Sequence variants of an antibody Fv against an Alishewanella polyketide cyclase/dehydrase

The starting design was an antibody Fv modelled against a polyketide cyclase/dehydrase from Alishewanella. In the heavy chain (HC), CDR-H3 reached target strands, loops and a helix, and CDR-H2 lay along the helical surface. The light chain (LC) mainly met an adjoining loop. All structures and binding changes were computed, not measured.

Target sequence: MPLVNYRVKVHASANKLWDMMLDKMRRPDKYVPGIVRVAILREHSANCIEREMETAQGKVIRELIVAEPLTLTVIFKSYQDEVYSGFVTNTIFEEDDGVYLDYTLNWTLKPGKSAAQPDSFWQETIKNAVLHAKQLAES

Starting design: VH: EVQLVQSGAEVKKPGSSVKVSCKASGYNITKYYMHWVRQAPGQGLEWIGEILALFDTINYNQKFKDRATLTVDKSTSTAYMELSSLRSEDTAVYYCARSLPGFDDPTGFDIWGQGTLVTVSS VL: DIQMTQSPSSVSASVGDRVTITCKASQGINSNRAWYQQKPGKSPKLLIYAGDKLQSGVPSRFSDSGSGTDFTLTISSLQPEDFATYFCQQYYERPYTFGGGTKVEIK

Backbone model:
């Protein structure tokens, strides 16, 4: 039942970082190692899509994704996952001392299912994803 | 063609250090974990640690944390494992191996280097 | 640390035999397991990962079965090139750990 997050200061403008988050929702292959194919299954609006992506190992992941510019938040909600239900958020915080990026994963096990990975796996996955986004934004 | 090519055999004295190189070709070294695994003569396999250069993530087996240092030189596509304060029980073949970090579907170690024999003797 | 207990330590077999090698994890590791083949003087070669997925180029005579903590590598009909040492591995939690190995020898 992973509830994990990682937040880091990013030495880039909130606008640049937001543009990257919007690009990532449509092109995760540019931001996430191991993604080899991306398809937009449905476009409800510019900020609301259903996306399919495929891993190098052949796993197919489908998500409903909403970008909310007033809160600088992108929410990812998996559907058709056999093990978990829940969401991931990517949120930009503008603070007095700079810009921060937070990824939060909040999942619960579906009835009768066992955890696919330990909580430490998800913590590291989220940390790596945030640090990679930071690296790209600052380069 | 994906390959991992390691530096040659080393003979070392107790108390010294060794630095083994692992040159990757055919793929982007920063996008995969590079693992280091050792095998003492006639023995099983022991994981030393891993590095994922894309994220600057390093994880050590606690047994080696004070003596092992993992690095990647992105410009030469070469990973390094340095082991300090060598003892005779560190005599082993040292392998580099890669794994895809996976989004939610981690993998085994699909490509291994040829191994580097490190002999520690007085 | 998760201990991987592998048995038997060796097996003598003939070409065409069915060979099974057992691995037991000290706690649940789900599908985060792999099997490797190692020939003398060579590095390990990945056979199976993620529970039952065959690595590219690995013959279908190799298979994994099991759940939770107990897993079995099966070679359905042993071939001359299969005489080697086999290792199981968990990559569920760090440090990643290997079984002690099973040497498959010609009878």
């Amino acid at each position: 039942m992973p509830l994990v997050n990682y937040r880091v200061k990013v030495h880039a403008s909130a606008n640049k970082l937001w543009d990257m988050m919007l690009d990532k929702m449509r092109r995760p292959d540019k931001y996430v190692p191991g993604i080899v194919r991306v398809a937009i299954l449905r476009e409800h609006s510019a900020n609301c899509i259903e996306r399919e992506m495929e891993t190098a190992q052949g796993k197919v992941i489908r998500e409903l994704i909403v970008a909310e510019p007033l809160t600088l938040t992108v929410i990812f909600k998996s559907y058709q996952d056999e093990v978990y239900s829940g969401f991931v958020t990517n949120t930009i915080f503008e603070e007095d001392d700079g810009v921060y990026l937070d990824y939060t994963l909040n999942w619960t096990l579906k009835p009768g299912k066992s955890a696919a990975q330990p909580d430490s796996f998800w913590q590291e996955t989220i940390k790596n994803a945030v640090l990679h986004a930071k690296q790209l934004a600052e380069s | 063609e994906v390959q991992l090519v390691q530096s040659g055999a080393e003979v070392k004295k107790p108390g010294s250090s060794v630095k083994v190189s692992c040159k990757a070709s055919g793929y982007n070294i920063t996008k995969y974990y590079m693992h280091w695994v050792r095998q003492a003569p006639g023995q099983g396999l022991e994981w030393i640690g891993e590095i994922l250069a894309l994220f600057d993530t390093i994880n050590y087996n606690q047994k080696f944390k004070d003596r092992a240092t993992l690095t990647v030189d992105k410009s030469t596509s070469t990973a390094y494992m340095e082991l300090s304060s060598l003892r005779s029980e560190d005599t082993a073949v040292y392998y580099c191996a890669r794994s895809l970090p996976g989004f939610d579907d981690p993998t085994g170690f699909d490509i291994w280097g040829q191994g580097t024999l490190v002999t520690v003797s007085s | 640390d998760i201990q991987m207990t592998q048995s038997p330590s060796s097996v003598s077999a003939s070409v065409g035999d069915r060979v099974t090698i057992t691995c037991k994890a000290s706690q649940g590791i789900n599908s985060n397991r792999a099997w490797y083949q190692q020939k003398p003087g060579k590095s390990p070669k990945l056979l199976i990962y993620a529970g039952d997925k065959l690595q590219s180029g690995v013959p279908s005579r190799f298979s994994d079965s099991g759940s939770g903590t107990d897993f079995t590598l099966t070679i359905s009909s042993l071939q001359p090139e299969d005489f080697a040492t086999y290792f199981c591995q968990q990559y569920y939690e760090r440090p990643y750990t290997f079984g002690g190995g099973t040497k498959v020898e010609i009878k």

Binder residues carry HC or LC and were numbered sequentially along each chain; unprefixed residues belong to the target.

The first mutant combined HC p.Leu52Glu, at a leucine that grazed Asn128, with LC p.Arg94Ser, at an arginine that formed a salt bridge with Glu124. Predicted affinity fell sharply. No reliable pose emerged, but removing a positive charge while adding a negative one probably suited this acidic site poorly.

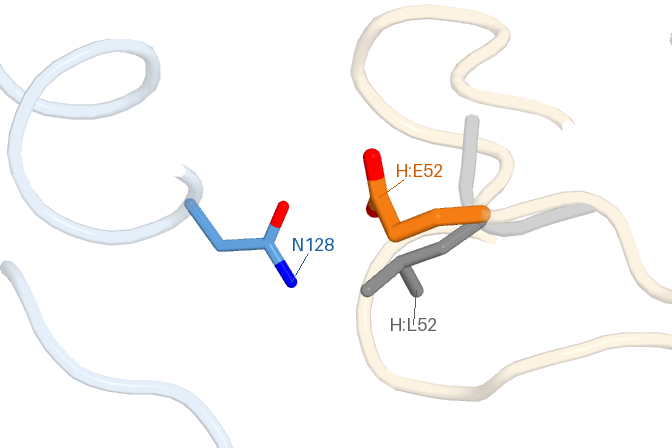
HC p.Leu52Glu is overlaid on the parent's pose near Asn128, with the old side chain gray, the new one orange and the target blue. These views use one predicted model apiece and draw its polar contacts as dashes; the text follows the consensus of the predictions, so the two can differ.

LC p.Tyr49Pro changed a framework residue in marginal contact with Gln57, while LC p.Arg94Tyr replaced the partner of Glu124. This mutant ranked far lower than the parent and could not be placed with confidence. Tyrosine cannot form a salt bridge, and proline may also have distorted the framework.

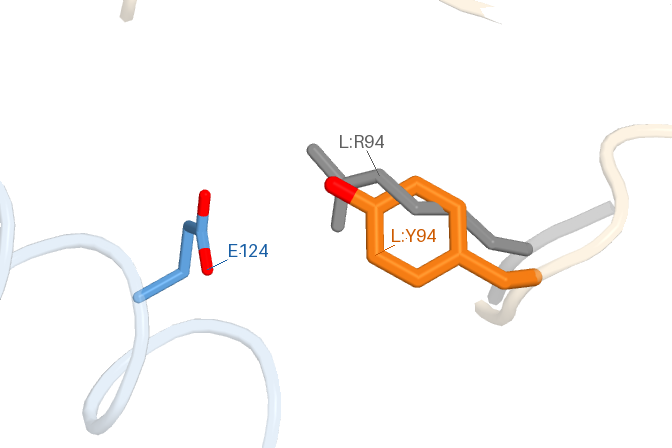
LC p.Arg94Tyr is shown beside Glu124.

In CDR-H3, HC p.Leu100Ile was paired with HC p.Asp105Ile. The leucine had brushed Ala56 and Gln57, whereas the aspartate had rested against Thr55 and Gln57, hydrogen-bonding to the former and, through its backbone, to the latter. The calculation strongly disfavored the pair. The geometry was uncertain, though isoleucine's inability to form side-chain hydrogen bonds was a plausible cost.

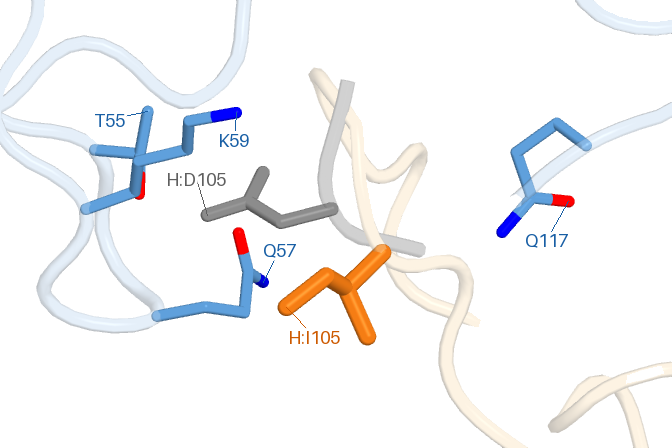
HC p.Asp105Ile appears with Thr55, Gln57, Lys59 and Gln117.

HC p.Leu54Arg replaced a leucine lying against His132. Alongside it, HC p.Asp104Asn neutralized an aspartate that touched Trp122, formed a salt bridge with Lys59 and sat near the like-charged Asp81. The mutant was a much poorer predicted binder. Without a dependable pose, the loss of a nonpolar contact could not be separated from the loss of an ion pair.

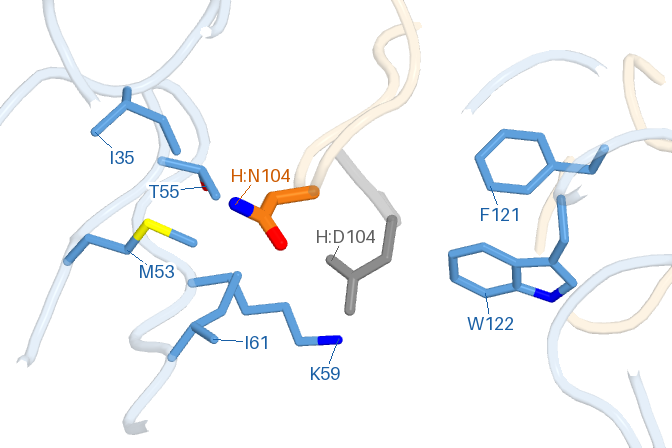
HC p.Asp104Asn is overlaid on the parent's pose among Met53, Lys59, Ile61 and Trp122.

The next mutant joined HC p.Leu100Gly, at the light contact with Ala56 and Gln57, to LC p.Arg94Tyr, at the Glu124 salt bridge. Predicted affinity decreased greatly, and the binding mode was unresolved. The missing charge was again a likely factor, although glycine may also have loosened CDR-H3.

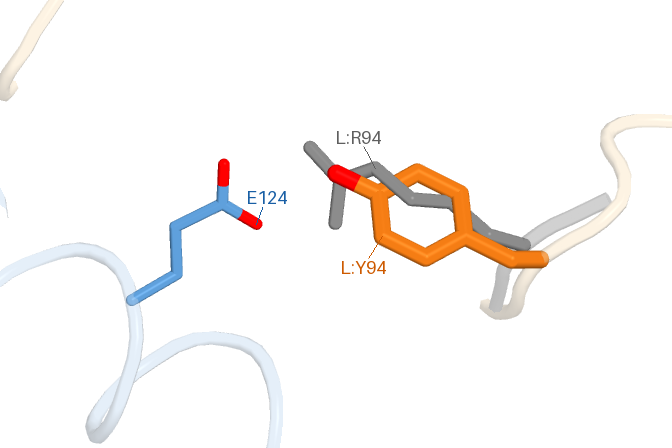
LC p.Arg94Tyr is overlaid on the parent's pose next to Glu124.

LC p.Asn30Val removed an amide that hydrogen-bonded to the backbone of Ala115 and Ala116, and LC p.Tyr92Phe took the hydroxyl from a ring resting on Gln117 and Pro118. The mutant ranked lower. Its placement was unreliable, but valine could not have kept the amide's bonds, which may explain the decline.

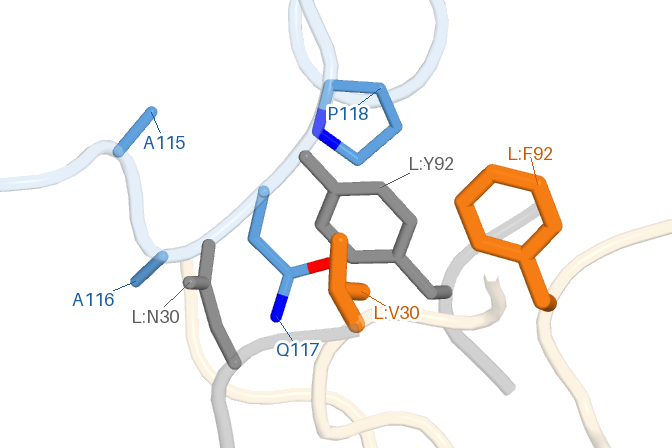
LC p.Asn30Val and LC p.Tyr92Phe are shown along the loop from Ala115 to Pro118.

HC p.Asp104Pro altered the contact with Lys59 and Trp122, together with LC p.Tyr92Arg at the contact with Gln117 and Pro118. Predicted affinity fell steeply. No trustworthy complex was obtained; a constrained loop, a lost salt bridge and lost aromatic packing were all possible causes.

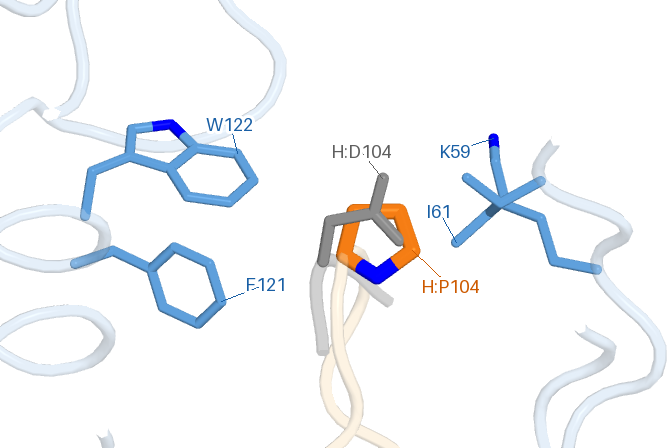
HC p.Asp104Pro appears with Lys59, Ile61, Phe121 and Trp122.

HC p.Phe103Tyr added a hydroxyl to a ring nestled against Val32, Met53 and Ile61, while HC p.Asp105Pro replaced the residue bonded to Thr55 and Gln57. The result was a poorer predicted binder with no well-defined pose. The hydroxyl may have fitted its nonpolar surroundings badly, or proline may have disrupted the hydrogen bonds.

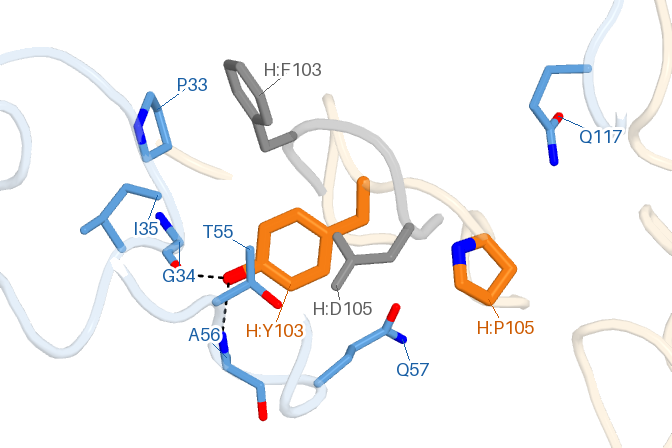
HC p.Phe103Tyr and HC p.Asp105Pro are shown near Pro33, Ile35, Thr55 and Gln57.

HC p.Asp104Tyr, made alone, exchanged the aspartate beside Lys59, Trp122 and Asp81 for a neutral aromatic residue. Predicted affinity rose sharply. The tyrosine packed against Met53, Lys59, Ile61 and Trp122, while HC Phe103 left Met53 and Ile61 for Thr125 and Ala129, gaining a backbone hydrogen bond to Thr125. Filling a largely nonpolar site and relieving repulsion from Asp81 apparently outweighed the lost salt bridge. This mutant became the parent.

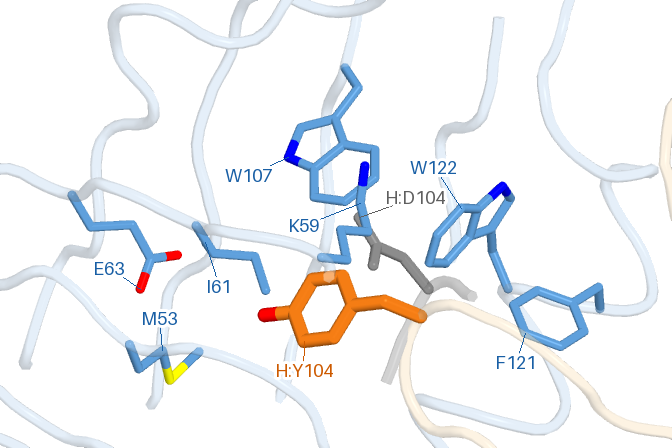
HC p.Asp104Tyr is shown among Met53, Lys59, Ile61, Trp107 and Trp122.

HC p.Gly102Tyr placed a large ring where glycine had only skimmed Gln57 and Phe121. The mutant ranked far below the parent. The ring settled against Phe121 and LC Tyr49 against Gln57, but HC Phe103 lost its backbone bond to Thr125. The loop probably depended on glycine's small size or flexibility.

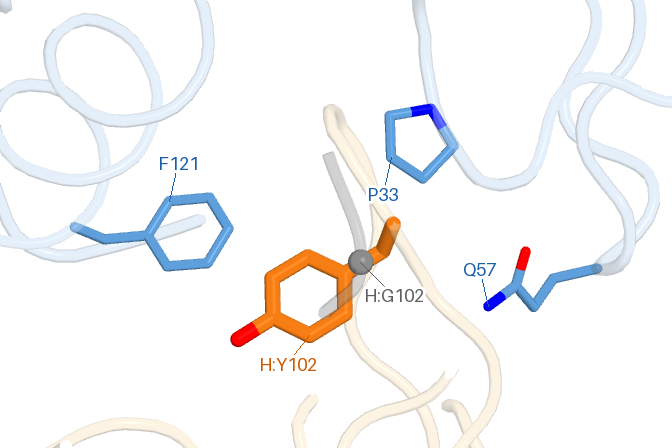
HC p.Gly102Tyr appears with Pro33, Gln57 and Phe121.

HC p.Tyr104Phe trimmed the side chain contacting Met53, Lys59, Ile61 and Trp122, and HC p.Pro106Asp put a charge where proline had lain against Gln117 and Phe121. This combination was heavily disfavored by the calculation. The pose was too uncertain for contacts to explain why, and this mutant alone could not distinguish the two edits.

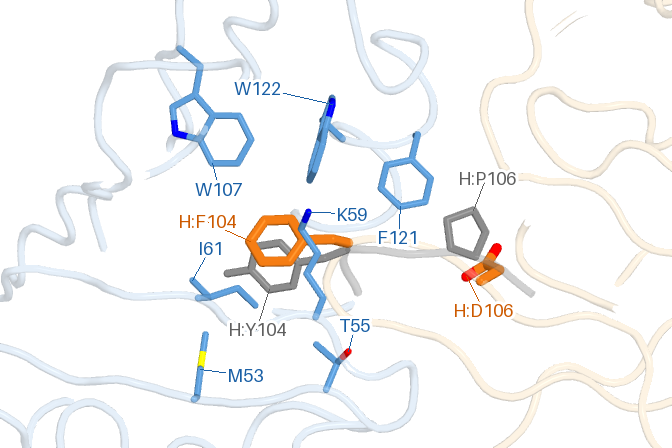
HC p.Tyr104Phe and HC p.Pro106Asp are shown with Met53, Lys59, Ile61, Phe121 and Trp122.

HC p.Phe55Leu reduced a side chain touching Asn128 and His132, and LC p.Arg94Lys changed the cation paired with Glu124. Predicted affinity increased. The leucine kept both contacts and added Leu131, and the lysine preserved the salt bridge. New hydrogen bonds linked HC Tyr33 to Asn128 and the HC Leu54 backbone to Gln135, while HC Tyr104 reached Ile35. A smaller residue may have fitted the helix better, though neither edit was isolated. Both were carried forward.

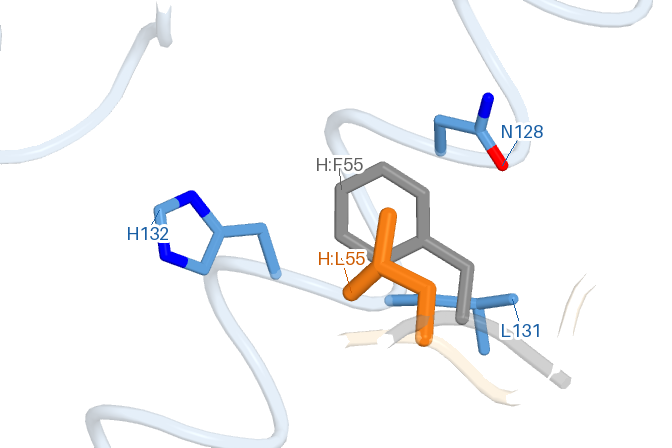
HC p.Phe55Leu is shown against Asn128, Leu131 and His132.

HC p.Phe103Tyr was next combined with LC p.Lys94Tyr. The phenylalanine had contacted Val32, Pro33, Thr125, Asn128 and Ala129, and the lysine had paired with Glu124. The mutant ranked lower than the parent. HC Tyr103 retained those contacts and added a hydrogen bond to the Asn128 backbone, but LC Tyr94 scarcely reached Glu124. The bond to Gln135 and some HC Tyr104 packing also disappeared. The lost salt bridge was a likely contributor, consistent with the earlier uncharged replacements there.

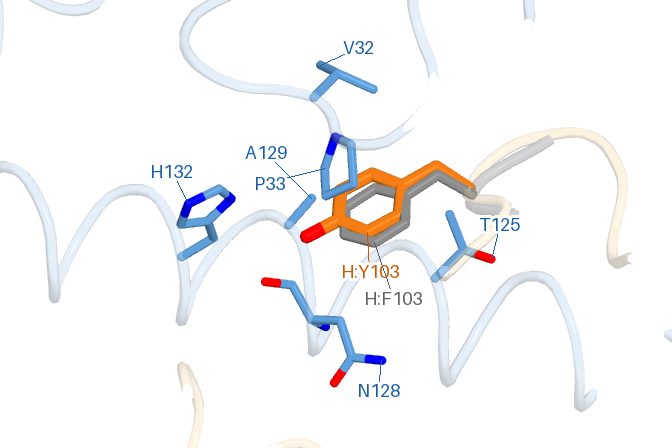
HC p.Phe103Tyr appears with Val32, Pro33, Thr125, Asn128 and Ala129.

HC p.Leu55Val shortened the side chain on Asn128, Leu131 and His132, and LC p.Lys53Asn replaced a lysine that grazed Gln57. This mutant was a better predicted binder and became the parent. Valine held the same helical contacts, and the asparagine made no persistent contact with the target. HC Tyr104 regained packing with Trp122, while HC Phe103 lost its Pro33 contact and its bond to Thr125. These mixed changes did not clearly explain the gain.

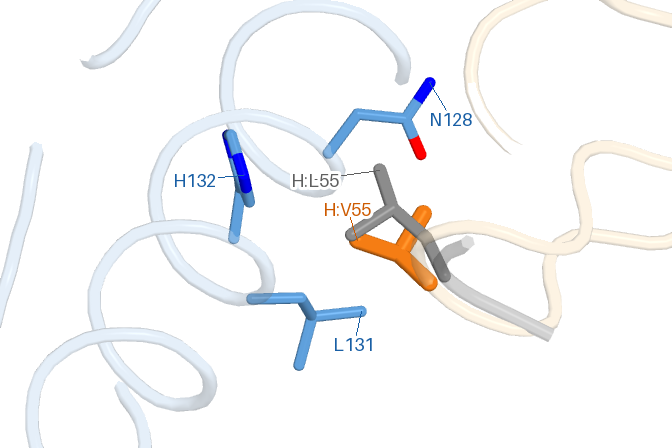
HC p.Leu55Val is shown beside Asn128, Leu131 and His132.

HC p.Leu100Ile and HC p.Gly102Leu altered two residues with only faint contacts, the first to Gly34, Ala56 and Gln57, the second to Gln57, Phe121 and Thr125. A large decrease in predicted affinity followed. HC Leu102 pressed against Gly34 and Gln57, and HC Asp105 lost its packing with Thr55 and Gln57 and its backbone bond to Gln57. Bulk in place of the glycine again seemed to disturb neighboring contacts.

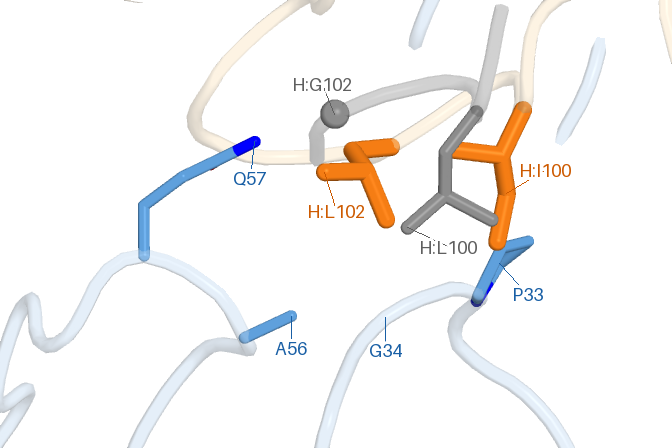
HC p.Gly102Leu and HC p.Leu100Ile appear with Pro33, Gly34, Ala56 and Gln57.

HC p.Thr57Glu replaced a hydrogen-bond partner of Asn128, accompanied by HC p.Pro106Asp at the contact with Gln117 and Phe121. The mutant ranked much lower. The glutamate formed a salt bridge with Lys127 but lay close to Glu124, and the aspartate hydrogen-bonded to Gln117 but no longer packed against Phe121. Charge repulsion and rearranged CDR-H3 contacts may have outweighed the new polar bonds.

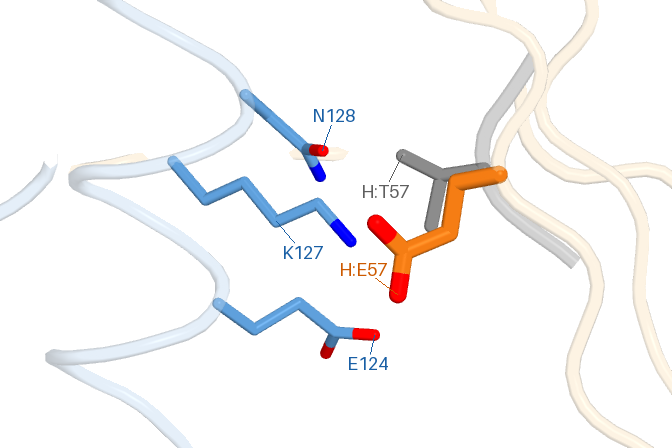
HC p.Thr57Glu is shown with Glu124, Lys127 and Asn128.

HC p.Pro106Asp was then made alone, removing the ring that rested on Gln117 and Phe121. Predicted affinity fell far below that of the parent. The aspartate still touched Phe121, but hydrogen bonds from the HC Asp105 backbone to Gln57 and from LC Asn30 to Ala116 were lost. Proline probably supplied both loop shape and nonpolar surface, and its removal could have accounted for both double mutants containing this edit.

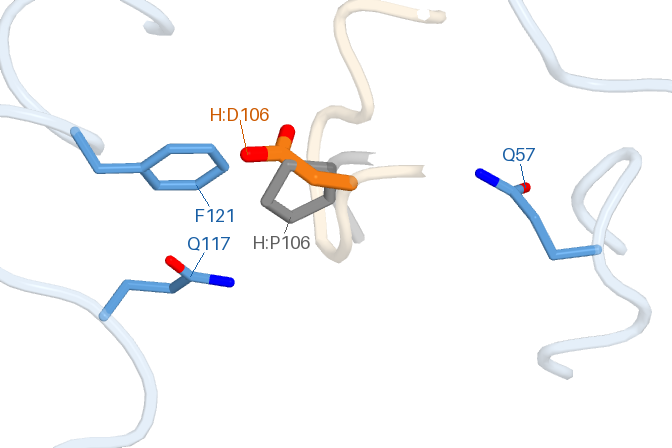
HC p.Pro106Asp appears with Gln57, Gln117 and Phe121.

The highest-ranked design carried HC p.Phe55Val, HC p.Asp104Tyr, LC p.Lys53Asn and LC p.Arg94Lys relative to the start, and was a far better predicted binder with a confidently modelled interface.

Final design: VH: EVQLVQSGAEVKKPGSSVKVSCKASGYNITKYYMHWVRQAPGQGLEWIGEILALVDTINYNQKFKDRATLTVDKSTSTAYMELSSLRSEDTAVYYCARSLPGFYDPTGFDIWGQGTLVTVSS VL: DIQMTQSPSSVSASVGDRVTITCKASQGINSNRAWYQQKPGKSPKLLIYAGDNLQSGVPSRFSDSGSGTDFTLTISSLQPEDFATYFCQQYYEKPYTFGGGTKVEIK

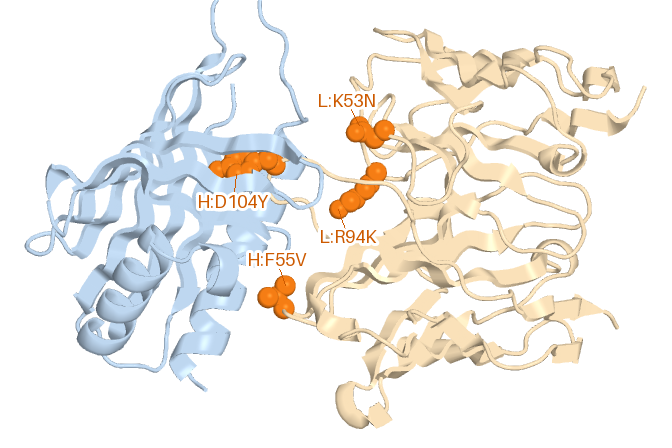
The whole final complex is shown with the target pale blue, the binder pale orange and the side chains that differ from the start as orange spheres.

Overall, the predictions favored an interface centered on CDR-H3. The clearest preference was for tyrosine at HC 104, packed against Met53, Lys59, Ile61, Trp107 and Trp122. Single edits also supported keeping glycine at HC 102 and proline at HC 106. Paired edits suggested, less directly, a positive charge at LC 94 opposite Glu124, a compact aliphatic residue at HC 55 against the helix, and hydrogen-bonding side chains at HC 105 and LC 30. The calculation disfavored bulk at HC 102, aspartate at HC 106 and every mutant lacking the Glu124 salt bridge, even when new contacts formed elsewhere.